Substitutions in a minibinder against a bacterial deaminase domain protein

The target is a bacterial CMP/dCMP-type deaminase domain-containing protein: MATGMKEKWIQLALRLAEATAPTSTDRYHKVGCAILRQEGSVCGIGFNGQPPGVDLTDDEALHRDFRRRLTTHAESNALAFCKPGEPYLLAVTLPPCDRCLVDAVRYGVKIIVCRPSPEPDTHPVPHELAKRLKVEIRVIERD

The starting minibinder, which is the first template, is: GDGDLFEAIEELMKKNLKKMSLEDLIDALLELKSLSAKSENPEFRKLAKKMAKLIKKYAKLYRAGRVEEIPRKEIIEMLREVIEVYENQ

Modelled complex:
Amino acid sequence: MATGMKEKWIQLALRLAEATAPTSTDRYHKVGCAILRQEGSVCGIGFNGQPPGVDLTDDEALHRDFRRRLTTHAESNALAFCKPGEPYLLAVTLPPCDRCLVDAVRYGVKIIVCRPSPEPDTHPVPHELAKRLKVEIRVIERD
Amino acid sequence: GDGDLFEAIEELMKKNLKKMSLEDLIDALLELKSLSAKSENPEFRKLAKKMAKLIKKYAKLYRAGRVEEIPRKEIIEMLREVIEVYENQ
């Protein structure tokens, strides 16, 4: 019952992040995020994507930099449902970028768990920044 | 003039097209289409129309979530056509 209670929340958060990721409209990386309070309740869930109602020309839809400027990150979208100080554990299906890591810490996140990237050179795990910000970050392989 | 177009073509000629990522190939196609469309040379404007048709097709695939079906070889051949016109001036 009480055995593995901390691990139980980490696994729940990862399963929730995985469950929301396929809803992403991003065509290159579908990312999901779930944020839990310290006692294990959910305060936010999100996936990456573009804001609704943006009409793009064919050129804009294909343009890498333009797409990326319009794409909101799963972590940012999940944090939007949280009040500062509520987040404790953040689970995400791809390593967070530096900006998302800093934003998570600003909300009070102490523990980040993420899945490894299939492209680690493009999506490095920000271990050094996490250490400086005193937030734990763990990479957890899929089964 | 066509200074920007020629500069973009010359930069592309320094690269190995077969080693470029799909996103890099598409970025090159978009740039050359835009610059070719403004060219004073009708051969480049004709190529711009061909590139525009490819871009329309690829945008449809992208919107449908079928990015993996975008054919790298077709993009490479189109970029080589632009380079060939440039080299034959």

All structures and binding changes here are computed predictions, not measurements.

Candidate 1 carries E23F and D27Y in binder helix 2. E23 lies against target Y28 and R64 and pairs with target R67, while D27 forms a salt bridge with target R64. Is this variant predicted to bind less well than the template? Yes, far less well. It has no reliable placement, plausibly because two bulky aromatics replace acids that complement the target's arginines.

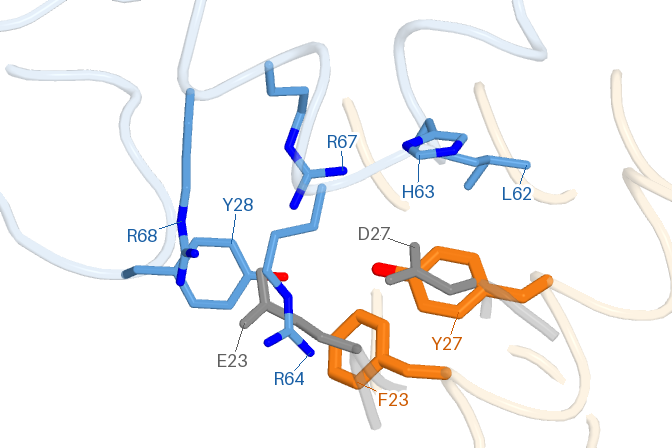
E23F and D27Y near target Y28, R64 and R67, with old side chains gray, new ones orange and target residues blue. Each close-up shows one of several predicted models, with close polar atoms joined by dashes; the text follows the consensus of the predictions, so the two can differ.

Candidate 2 combines L29I and V67I. Binder L29 has no lasting target contact, and loop residue V67 rests against target R27 and Y28. Could these substitutions cost the binder some grip? No, the predicted grip stays about as before, and the template is kept. I67 touches only target Y28 and I29 stays uninvolved, so the extra bulk seems to add nothing.

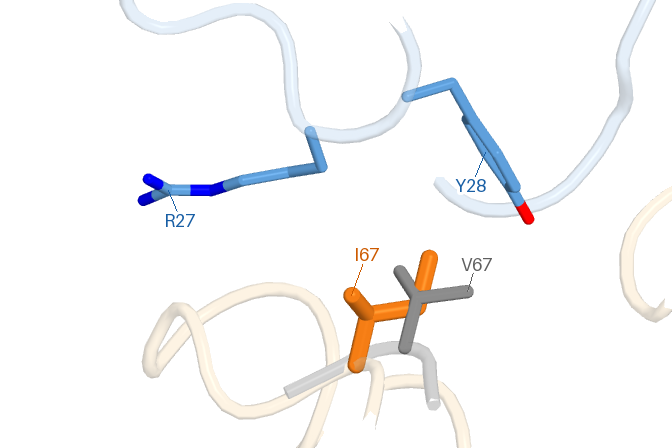
V67I beside target R27 and Y28.

Candidate 3 makes I26S in helix 2, where the isoleucine only grazes target L62. How would you characterise the impact on the bound state? The modelled bound state is destabilised. No dependable arrangement emerges, and so faint an original contact does not explain the loss.

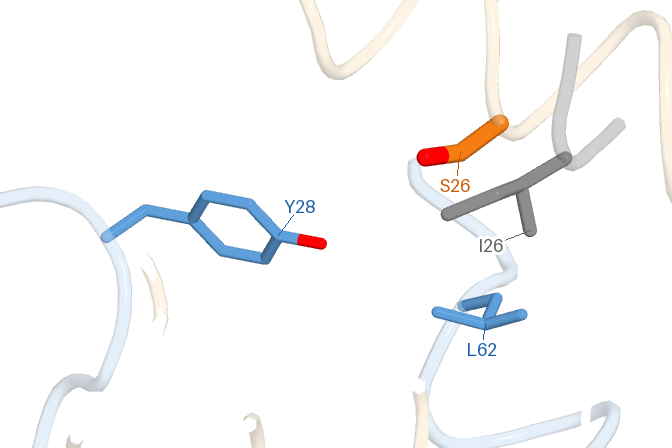
I26S beside target Y28 and L62.

Candidate 4 pairs D24G with R63M. Binder D24 forms a salt bridge with target R64. R63, in helix 3, forms one with target D58 and hydrogen-bonds with target R27, L56 and T57. Would this be considered an affinity-maturing change? No, it erodes predicted affinity. The placement becomes uncertain, and either lost salt bridge could be responsible.

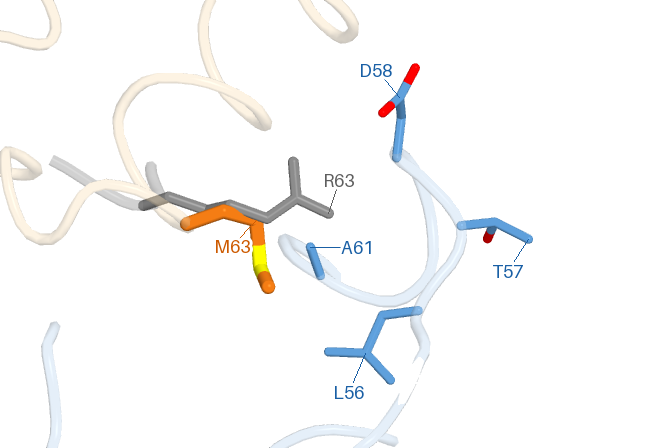
R63M near target L56, T57 and D58.

Candidate 5 makes L30I and R63F. Binder L30 nestles against target D59, L62 and H63, while R63 holds target D58 and nearby backbone. Should this pair be avoided? Yes, predicted binding drops. The complex is poorly defined. Phenylalanine cannot supply arginine's polar bonds, though the altered branching at position 30 may also matter.

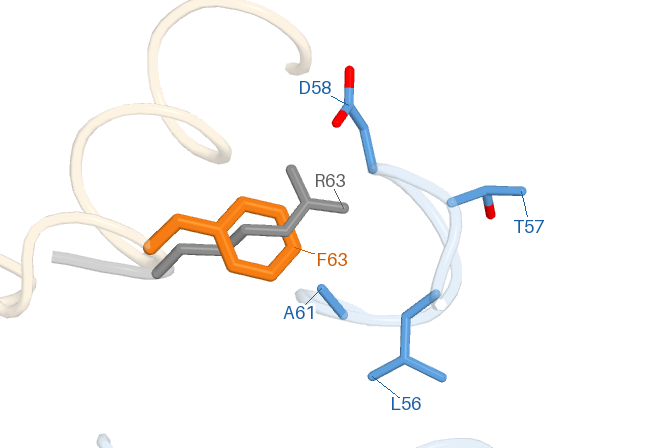
R63F near target L56, T57 and D58.

Candidate 6 carries L30K alone, replacing that same leucine beside target D59, L62 and H63. Is it expected to bind less well than the template? Yes, much less well, with no convincing docked position. Despite the nearby acid, this spot appears to prefer a nonpolar side chain, perhaps because burying a charge is costly.

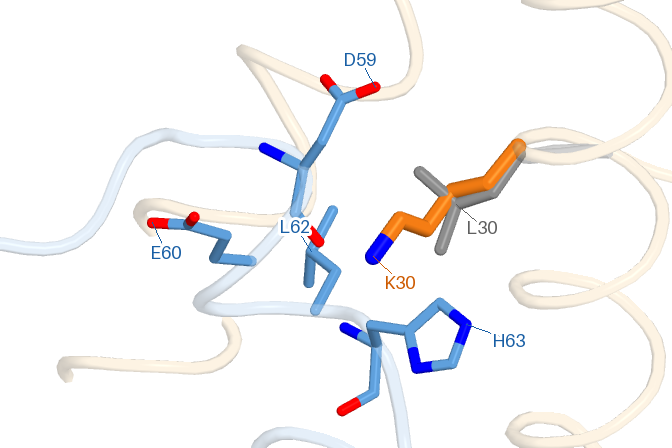
L30K, laid onto the template's pose, near target D59, L62 and H63.

Candidate 7 joins R63E to K73Q. Binder R63 pairs with target D58, whereas K73 in helix 4 has no regular partner on the target. Could this weaken the binder's grip? Yes, the predicted grip loosens. The new contacts are uncertain, but repulsion between E63 and target D58 is a likely cause.

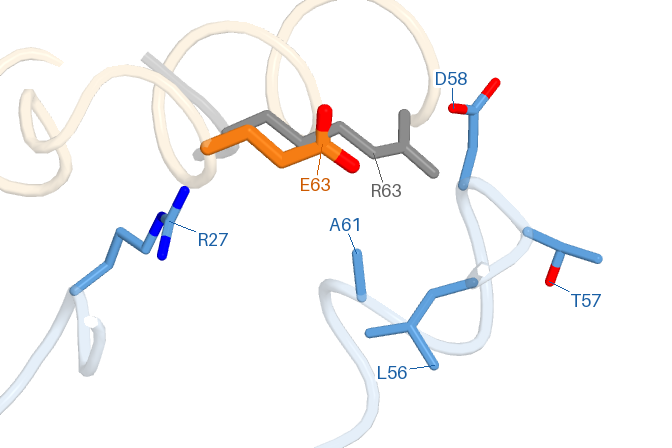
R63E near target R27, L56, T57 and D58.

Candidate 8 introduces G65D at a binder loop glycine that just brushes target R27. What is the impact on the bound state? The modelled bound state is stabilised, and this candidate becomes the template. D65 lies against target R27 and forms a salt bridge with target K30, suggesting that an acid suits this basic loop.

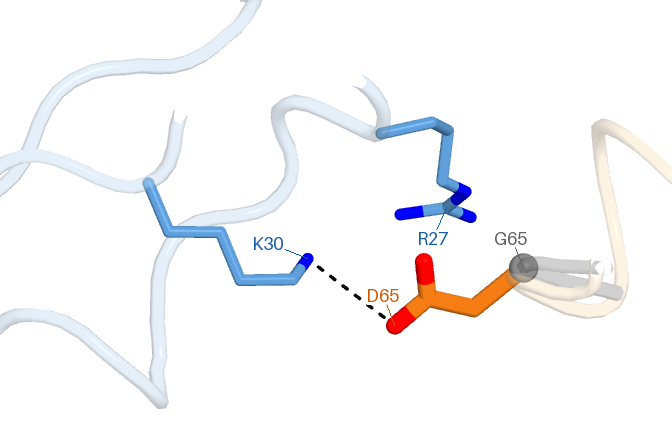
G65D beside target R27 and K30.

Candidate 9 makes S21V and D65R. Binder loop residue S21 scarcely reaches target R64, and D65 engages target R27 and K30. Would these count as affinity-maturing substitutions? No, predicted affinity erodes sharply. No clear binding position remains, probably because arginine faces two positive residues, although S21V may contribute.

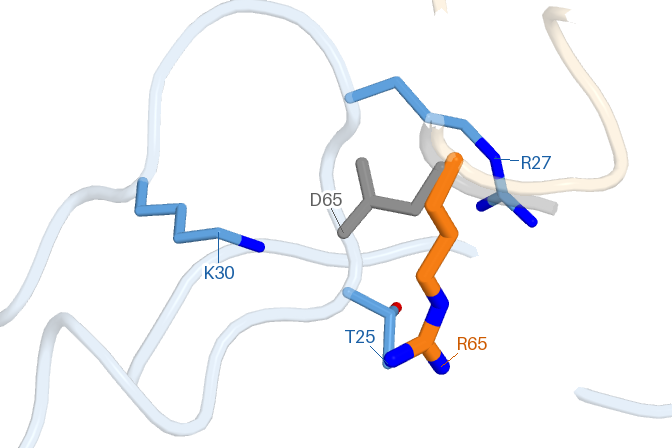
D65R near target T25, R27 and K30.

Candidate 10 carries D27S and E31D. Binder D27 engages both the side chain and backbone of target R64, while E31 makes no consistent contact. Should these substitutions be avoided? No, they boost predicted binding, and both enter the template. S27 keeps the backbone hydrogen bond and touches target H63, to which D31 now hydrogen-bonds. Shorter side chains may fit around this histidine well enough to outweigh the lost salt bridge, but neither earns the credit alone.

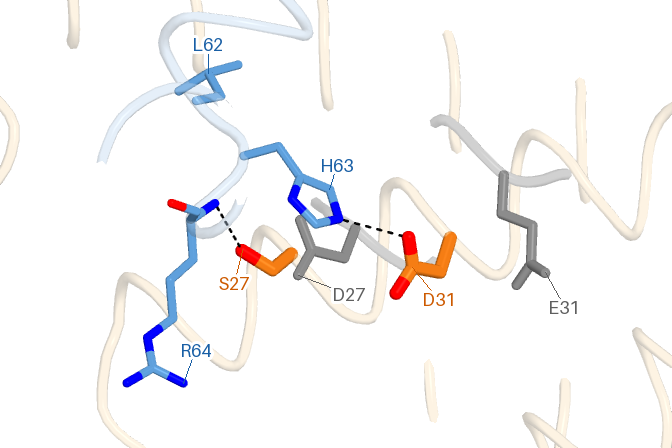
D27S and E31D near target L62, H63 and R64.

Candidate 11 combines I26T and D65Q. Binder I26 now touches target Y28 and L62, and D65 pairs with target R27 and K30. Is this variant predicted to bind less well than the template? Yes, less well. T26 gains hydrogen bonds to target Y28 and the backbone of target L62, but Q65 loses both salt bridges, which may cost more.

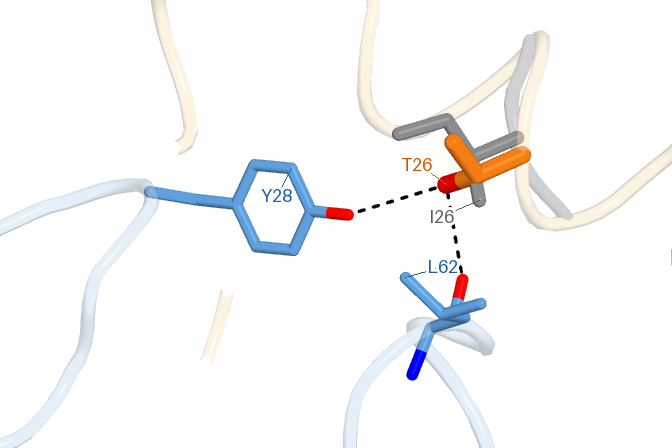
I26T beside target Y28 and L62.

Candidate 12 makes R63M alone, at the arginine bonded to target D58 and the backbone of target L56 and T57. Could it cost the binder some grip? Yes, the predicted grip loosens greatly, leaving no trustworthy placement. Methionine offers a long, flexible side chain too, so arginine's charge and hydrogen bonding are probably what count.

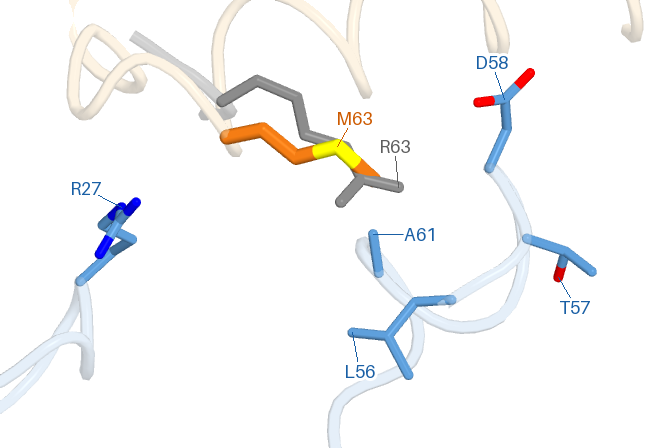
R63M near target R27, L56, T57 and D58.

Candidate 13 carries S27A and D31S. Binder S27 hydrogen-bonds to the backbone of target R64, and D31 to target H63. How would you describe the effect on the bound state? The computed bound state is destabilised. Neither new residue holds a lasting contact, suggesting that at least one of those hydrogen bonds matters.

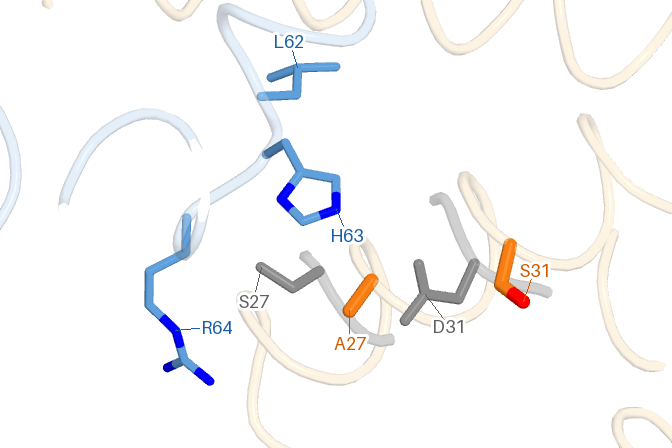
S27A and D31S near target L62, H63 and R64.

Candidate 14 makes L17P in a binder loop and S34I in helix 2, where neither original residue steadily touches the target. Would this be an affinity-maturing change? Yes, it matures predicted affinity, and both substitutions join the template. I34 settles against target F66, plausibly extending the hydrophobic interface. P17 makes no regular contact, though an effect on loop shape cannot be excluded.

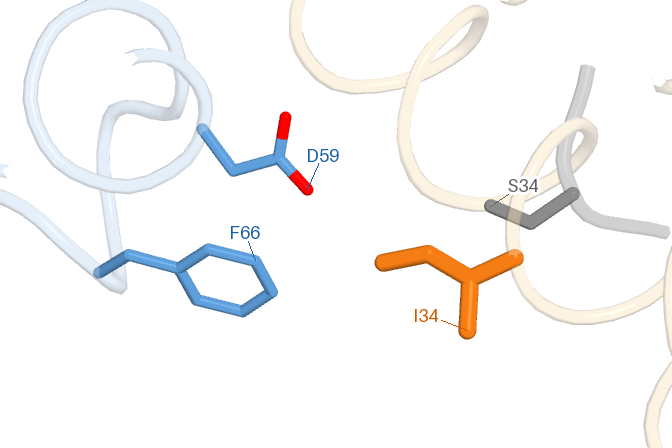
S34I near target D59 and F66.

Candidate 15 pairs I26S with L30V. Binder I26 touches target L62, and L30 touches target D59, L62 and H63. Is this pair one to avoid? No, it boosts predicted binding and becomes the template. S26 hydrogen-bonds to target Y28 and the backbone of target L62. V30 trades target L62 for F66, while binder I55 and Y58 take up contact with that leucine. Since I26S alone hurts the starting design, its value probably depends on V30 or on the substitutions adopted in between.

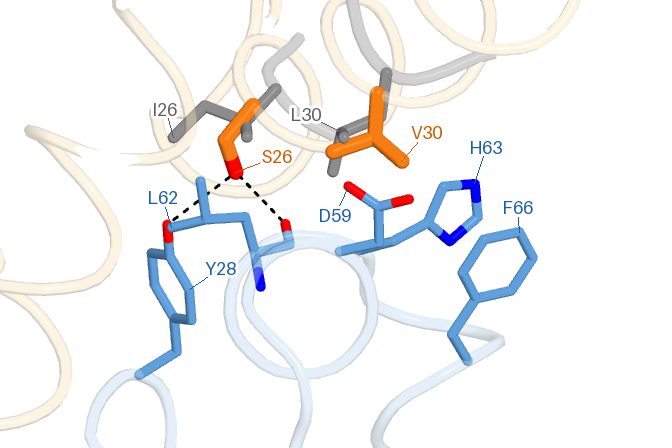
L30V and I26S near target Y28, L62, H63 and F66.

Candidate 16 restores two starting residues through S27D and D65G. Binder S27 contacts target H63 and R64, and D65 pairs with target R27 and K30. Is it expected to bind less well than the template? Yes, less well. D27 regains its salt bridge to target R64, but G65 gives up both loop salt bridges and binder S26 loses its hydrogen bond to target Y28. Those losses apparently outweigh the gain.

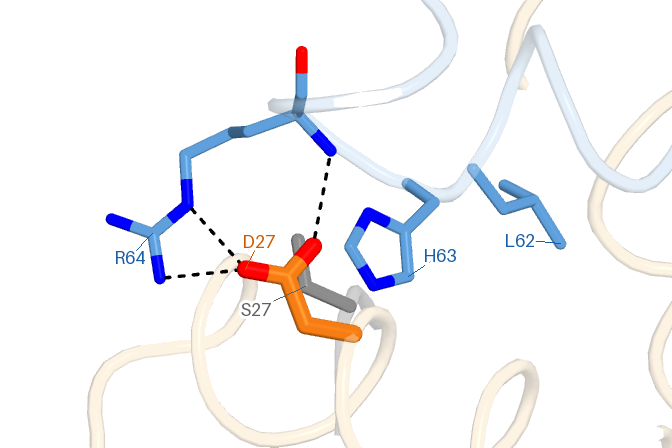
S27D near target L62, H63 and R64.

The best design is candidate 15, predicted to bind far better than the start. It carries L17P, I26S, D27S, L30V, E31D, S34I and G65D: GDGDLFEAIEELMKKNPKKMSLEDLSSALVDLKILSAKSENPEFRKLAKKMAKLIKKYAKLYRADRVEEIPRKEIIEMLREVIEVYENQ

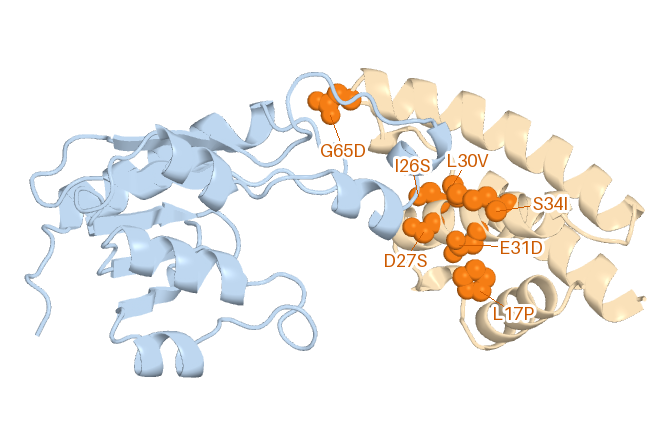
The final complex, with the target pale blue, the binder pale orange and side chains that differ from the start as orange spheres.

Against this target, the predictions favor matched charges: arginine at binder position 63 for target D58, and aspartate at 65 for target R27 and K30. The best design also keeps E23 and D24 by target R64, K33 by target D59, and Y62 and V67 against target R27 and Y28, although none is tested alone.

Along binder helix 2, the predictions favor small hydrogen-bonding side chains at 26, 27 and 31, facing target Y28, H63 and nearby backbone, together with nonpolar ones at 30 and 34 against target F66. These gains come in pairs, and serine at 26 should not be assumed to help by itself. The predictions argue against replacing binder R63 or putting lysine at 30 and, less directly, against aromatics at 23 and 27 or a neutral or positive residue at 65.